The target is a DUF3969 family protein from Gammaproteobacteria, or possibly one domain of it: MKLCYSIDKEQAEKFIDLFLLGTLFALKKKLISIDEAEGFIFKPKIANLLSQNKFTNELSSLIMDGCELEDYESLLPDKLENRIDELLVNLVNMIKNQSEFGRTVNKNITIE

The starting design is a 72-residue minibinder: SRRRKPFLSEEEEAAIEEEMEERLAREVLENGGKPRVMIVIVFEPVNGKLEAETMPLILLASDAAVQRVAAQ

Predicted complex (target, then binder):
């Protein structure tokens, strides 16, 4: 079974930022593991895809920074919480710089 | 650090991506060529396996995929 959510590319950056916000906050609150977050969005493949399609460098860089969190967990566990907080601050600033969606979002949602 | 436990095989993921990319390409054509992004969340009922087995995919339709669908 698949849930498919499609959206105009011009609105996709803020949508992906909001997805990242949920993921990072869930990590901060220990609701998910770093392994789960890597399954969701912290993949170099996703960062590369977004970079190749003219999304902001801030977005692809944040995803790559998320990919590095496992190194903090393994090698610098005392710094992991502070690193997650740094990424959250950066992401909040990125979201503040995004335009409003407006009254309508051209989206399509299907379940198969 | 730890080895990922993939929910989908590489072949299964690629097959889903190809199918969904073709669908997304049709949406692009129906919207006047305006680029679109698709997020796909795959749910598989896995007895004894938990939510870590459900992973989202993020897709954009390539120009080649859009051109292929337009030629159909």
């Amino acid at each position: 079974m698949k849930l498919c959510y499609s959206i105009d590319k011009e609105q996709a950056e803020k949508f992906i930022d909001l997805f990242l916000l949920g993921t990072l906050f869930a990590l901060k609150k220990k609701l998910i593991s770093i392994d789960e977050a890597e399954g969701f969005i912290f993949k170099p493949k996703i960062a590369n895809l977004l970079s190749q399609n003219k999304f902001t460098n801030e977005l692809s860089s944040l995803i790559m920074d998320g990919c590095e969190l496992e190194d903090y967990e393994s090698l610098l566990p005392d710094k992991l919480e502070n690193r997650i907080d740094e990424l959250l601050v950066n992401l909040v600033n990125m979201i503040k710089n995004q335009s409003e969606f407006g009254r309508t979002v051209n989206k399509n949602i299907t379940i198969e | 650090s730890r080895r990922r436990k993939p929910f989908l095989s590489e072949e299964e993921e690629a097959a889903i991506e190809e199918e969904m990319e073709e669908r997304l390409a049709r949406e692009v054509l129906e919207n006047g060529g305006k680029p679109r992004v698709m997020i796909v969340i795959v749910f598989e009922p896995v007895n004894g396996k938990l939510e870590a087995e459900t992973m989202p995919l993020i897709l954009l339709a390539s120009d080649a995929a859009v051109q292929r669908v337009a030629a159909q």

The site combines a target strand, M1 to D8, with a helical surface bearing F15, F19, F40 and I46. The binder's first strand pairs with the target strand through backbone hydrogen bonds, its second strand lies against the helices, and its first helix adds mostly polar contacts. All structures and binding effects described here are computed, not measured. Target residues are identified as such, and all others belong to the binder.

The first round makes I41T/A52P/P56I. I41 pairs with target L3 and rests against it, A52 grazes target E36, and P56 lies on target F19 and F40. The variant is predicted to attach more firmly and becomes the current lead. T41 keeps the backbone bond, P52 has no steady partner, and L50 gains target M1. I56 meets the same aromatic rings and may suit a strand better than proline, though no substitution can be credited alone.

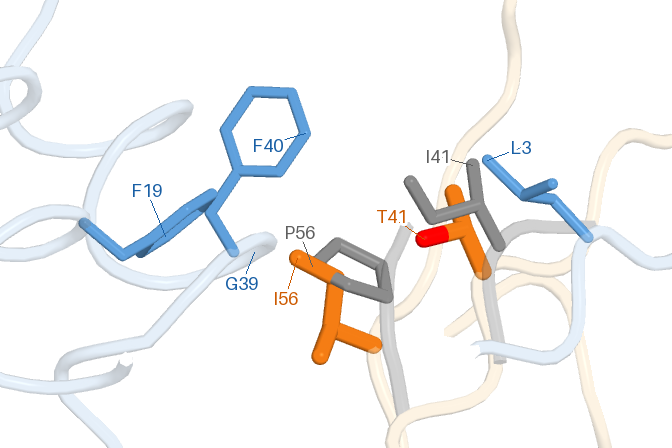
P56I and I41T near target L3, F19, G39 and F40, with old side chains gray, new ones orange and target residues blue. Throughout, dashed lines are the polar contacts of just the one model drawn; some don't hold up in repeat predictions, and the text doesn't count them.

Next comes E13Y/M38S/I56Y. E13 forms a salt bridge with target K45, M38 contacts target S6, and I56 covers target F19 and F40. The predicted effect on binding is strongly destabilizing. Y56 retains both partners, but Y13 loses the bridge and S38 scarcely reaches the target strand, so the cost may lie in those losses.

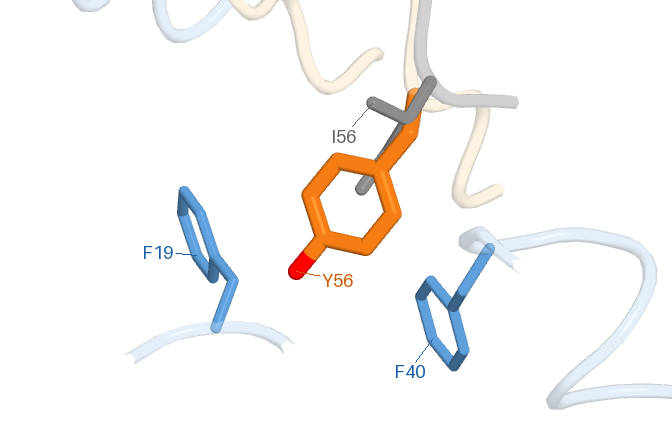
I56Y beside target F19 and F40.

R4L/R36D replaces two arginines. R4 bridges to target D35, while R36 bridges to target D8, rests on target I7 and hydrogen-bonds to target S6 and the backbone of target N106. Binding is expected to be far looser than in the current lead. No reliable placement emerges, plausibly because aspartate brings a like charge toward target D8 and cannot replace arginine's hydrogen-bond donors.

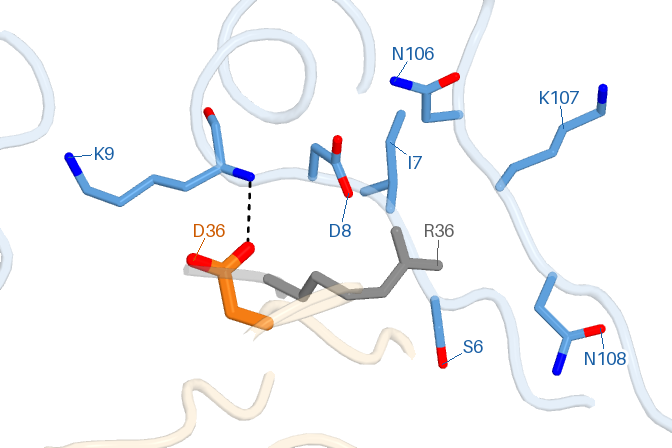
R36D with target S6 to K9 and N106 to N108.

In I56S/L60R, I56 starts on target F19 and F40, and L60 on target K9, L49 and N53. The model makes this a weaker binder than the current lead. S56 only brushes target K43, and R60 target L49. Despite new polar contacts elsewhere, a small polar residue and a charged one probably cover this largely hydrophobic surface poorly.

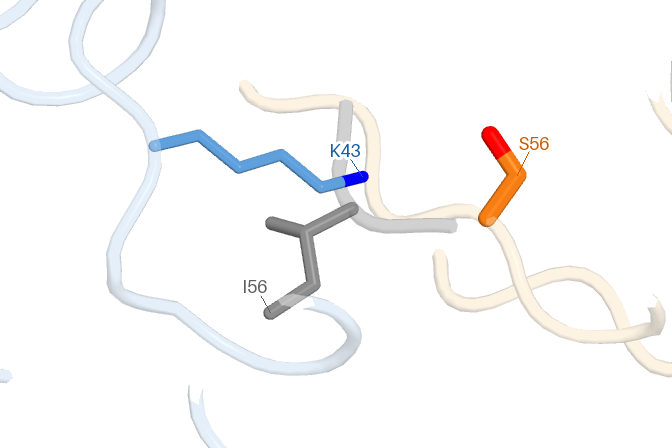
I56S near target K43, with the old binder laid onto the new pose.

E17K/L24N alters the first helix, where E17 pairs with target K45 and L24 lightly meets target S6. This design is predicted to attach less firmly. K17 puts like charges together, a likely penalty, and N24 has no lasting contact. I58 and L60 also lose hydrophobic contacts.

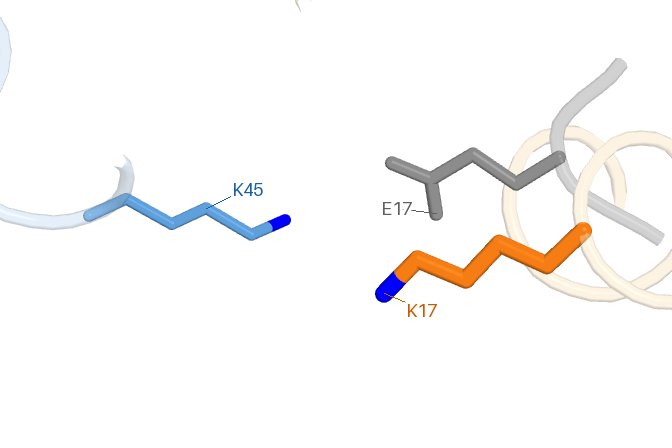
E17K beside target K45.

R2Y/R36L changes R2, which has no steady partner, and R36, with its links to target S6, I7, D8 and N106. The computed verdict is strongly destabilizing. The binder finds no dependable position, consistent with leucine's inability to form side-chain hydrogen bonds or a salt bridge.

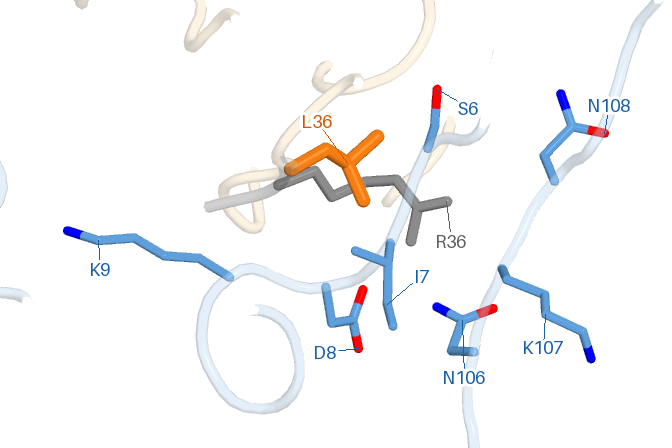
R36L with target S6 to K9 and N106 to N108.

R36A/L50I shortens the same arginine and replaces L50, which contacts target M1. Predicted binding is much looser. The placement is again uncertain. Alanine brings neither repulsion nor bulk, suggesting that simply losing the arginine's interactions is costly.

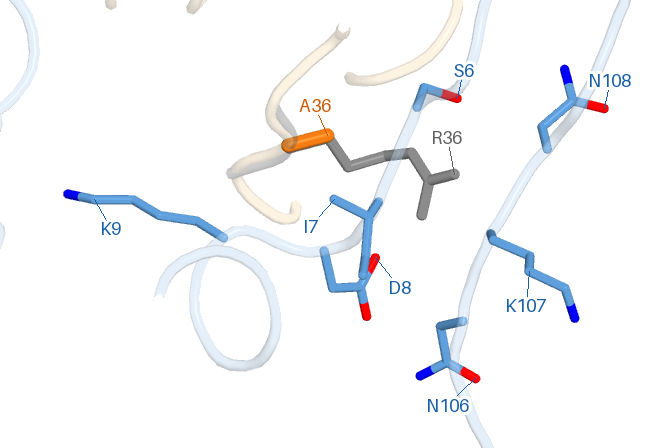
R36A with target S6 to K9 and N106 to N108.

R2Y/R36I again pairs the unengaged R2 with R36 and its polar network. The variant is modelled as a far weaker binder. Y2 grazes target D35, I36 keeps only a contact with target S6, and M38 loses that residue. R36 is never changed alone, but these four rounds together point to a need for its length, charge and hydrogen bonding.

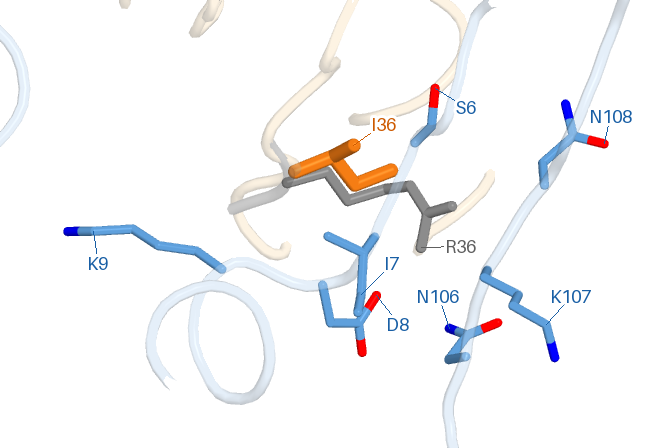
R36I with target S6 to K9 and N106 to N108.

N47D/A64P changes a loop residue and one in the second helix, neither in steady contact with the target. The binder is predicted to attach far more firmly, and it becomes the current lead. Both new residues remain unengaged, yet T41 and F43 gain target F40, and K34 bridges to target D8. L50 leaves target M1, and I56 moves from target F19 and F40 to target I46 and L49. An indirect effect on the binder's shape or seating is plausible, but the contacts do not reveal which substitution is responsible.

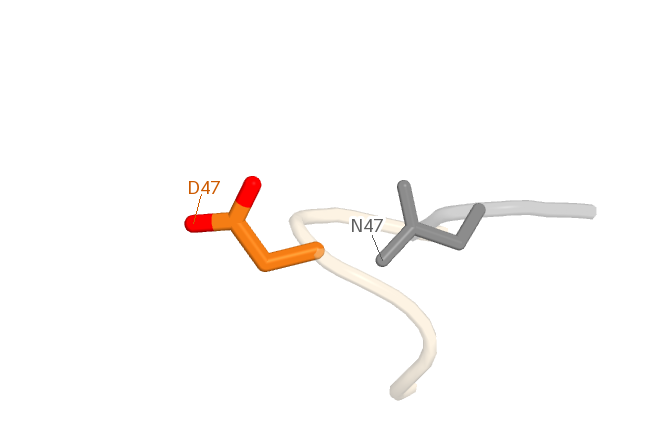
N47D, with the old binder laid onto the new pose and no target residue close enough to draw.

In S1H/I16W/I39W, S1 initially grazes target E70, I16 contacts target K2, and I39 pairs with target Y5 while resting on target F15. The change is computed to destabilize binding. H1 meets target C67, W16 keeps target K2, and W39 adds target I16, F19 and I41. However, M20 loses target K2 and C4, so the added bulk may displace the first helix.

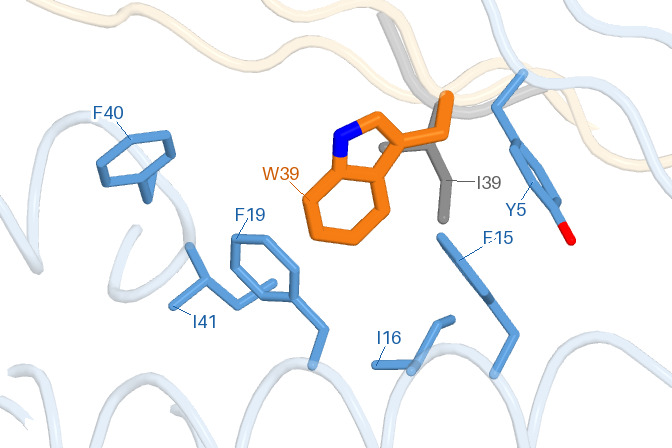
I39W among target Y5, F15, I16, F19, F40 and I41.

I16D/I39M/E53A revisits I16 on target K2 and I39 on target F15, and replaces E53, which bridges to target K43. Binding is expected to be looser. D16 bridges to target K2 and M39 adds target F19, but the bridges from positions 53 and 17 disappear. The gains apparently fail to cover the losses.

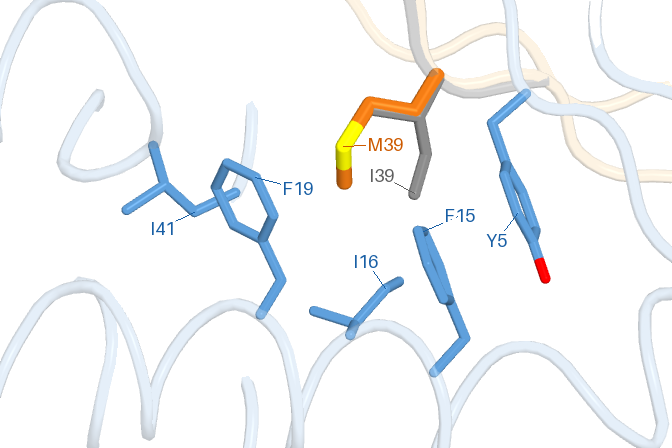
I39M among target Y5, F15, I16, F19 and I41.

R2Y/E27N changes R2, now hydrogen-bonded through its backbone to target E70, and E27, which hydrogen-bonds to target S6 and N108. The prediction is about the same binding strength, and the current lead stays. Y2 settles against target E38, F42, P44 and C67, while the shorter N27 hardly reaches its former partners. These effects may cancel. Tolerance of R2Y here, albeit in a different background, supports blaming R36 replacement in the earlier pairs.

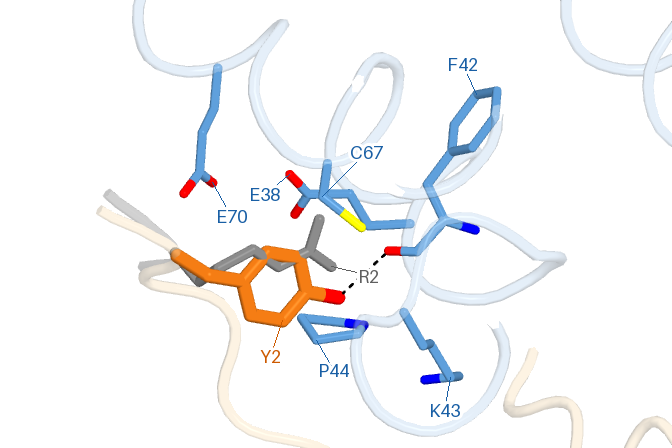
R2Y among target E38, F42, K43, P44, C67 and E70.

F43H/P52F/I56R alters three nonpolar contacts: F43 with target M1 and F40, P52 with target E36, G39 and F40, and I56 with target I46 and L49. The variant is predicted to attach far less firmly. H43 keeps only its backbone bond, F52 keeps only target F40, and R56 approaches target K45. Lost packing and charge repulsion probably both contribute.

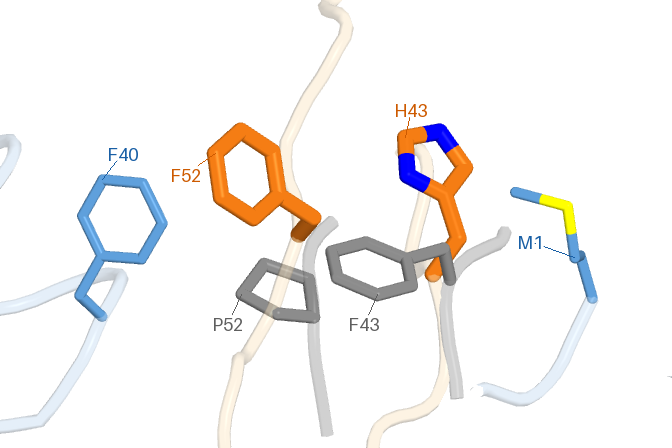
F43H and P52F near target M1 and F40, with the old binder laid onto the new pose.

In R2N/I39L/P52I, R2 starts at target E70, I39 at target Y5 and F15, and P52 at target E36, G39 and F40. The modelled effect on binding is strongly destabilizing. L39 preserves its contacts, but N2 disengages and I52 only skims target E36. Proline's compact ring may fit this spot better, although several first-helix contacts also vanish.

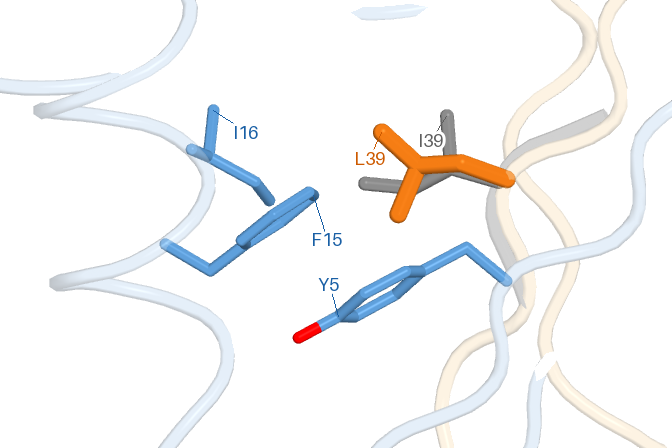
I39L beside target Y5, F15 and I16.

R4T/V40Q/F43V replaces R4, bridged to target D35, V40, lying on target K2 and C4, and F43, lying on target M1 and F40. Expected binding is far looser. Q40 keeps its neighbors, T4 disengages, and V43 retains only the backbone bond. As with histidine at 43, strand pairing seems insufficient without the phenyl ring's packing.

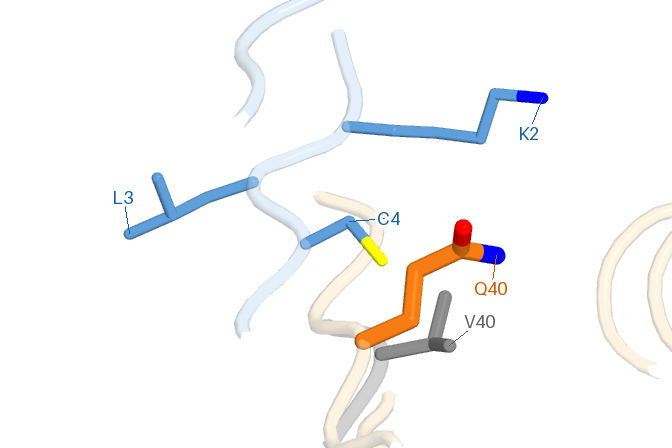
V40Q beside target K2, L3 and C4.

V37I/I58Y enlarges V37, which pairs with target I7 and contacts target K9 and A12, and I58, which contacts target K9, L49 and N53. The result is predicted to be a much weaker binder. I37 keeps its partners and adds target F55, whereas Y58 has no steady contact. The tyrosine is therefore the likelier cause.

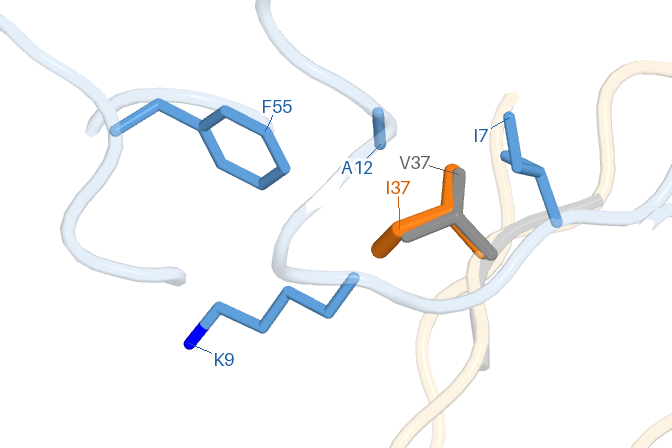
V37I among target I7, K9, A12 and F55.

In R2K/L24H/N31L, R2 begins bonded to target E70, L24 grazes target S6, and N31 hydrogen-bonds to target D8 and N106. The model has this variant attaching far less firmly. K2 of the binder makes only glancing contact, H24 disengages, and L31 cannot make the side-chain hydrogen bonds. Weakening the polar network around R36 is one possible explanation.

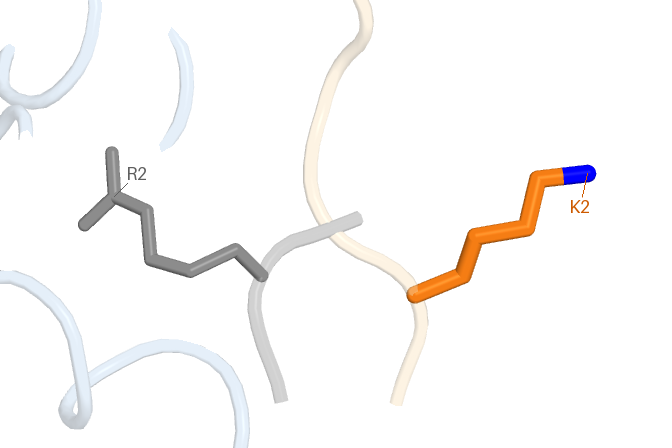
R2K, with the old binder laid onto the new pose and no target residue close enough to draw.

S1R/F7L/I58F changes S1, lightly touching target E70, the unengaged F7, and I58, seated against target K9, L49 and N53. The predicted verdict is strongly destabilizing. R1 grazes target S74, L7 stays unengaged, and F58 shifts to target I16, I41 and I46, while M20 loses its contacts. As with tyrosine, an aromatic ring at 58 may not fit the isoleucine's seat.

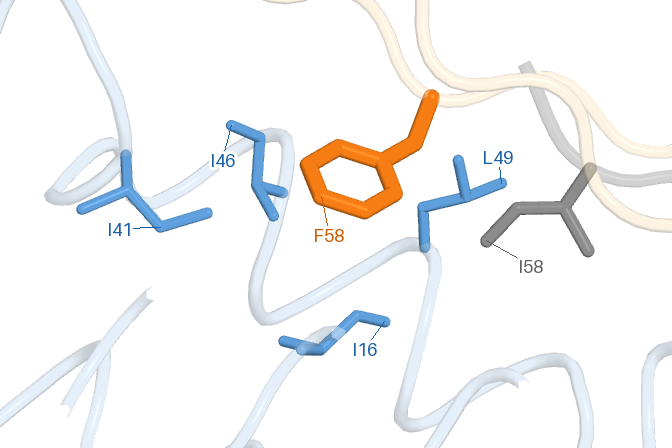
I58F among target I16, I41, I46 and L49, with the old binder laid onto the new pose.

The best design carries I41T/N47D/A52P/P56I/A64P and is predicted to bind far more strongly than the start, with a confidently modelled interface: SRRRKPFLSEEEEAAIEEEMEERLAREVLENGGKPRVMIVTVFEPVDGKLEPETMILILLASDPAVQRVAAQ

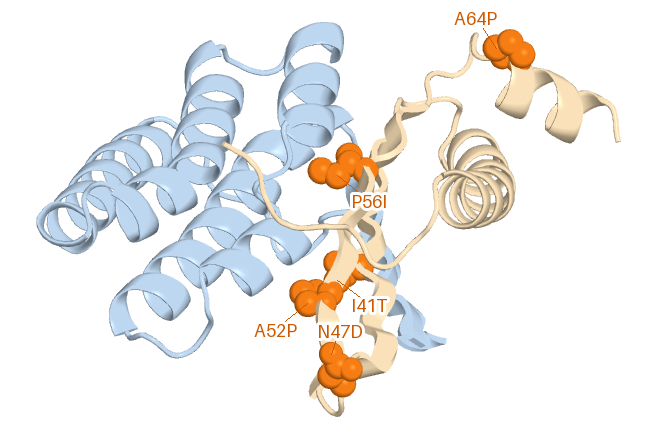
The final complex, with the target pale blue, the binder pale orange and side chains that differ from the start as orange spheres.

For this target, the predictions favor a strand that pairs with the target's first residues through V37, I39, T41 and F43, with arginine at 36 reaching target S6, D8 and N106. They favor moderate aliphatic side chains at 39, 56 and 58, phenylalanine at 43 and proline at 52. Around this core, they favor acidic residues at 13, 17 and 53 facing target K45 and K43, arginine at 4 facing target D35, and a hydrogen-bonding residue at 31. The pair D47/P64 is worth keeping despite lacking steady target contacts. Since substitutions were made in groups, these preferences are inferences. The predictions argue against replacing R36, putting positive charge near target K45, placing aromatic rings at 58, or assuming that more contacts at one position mean tighter binding overall.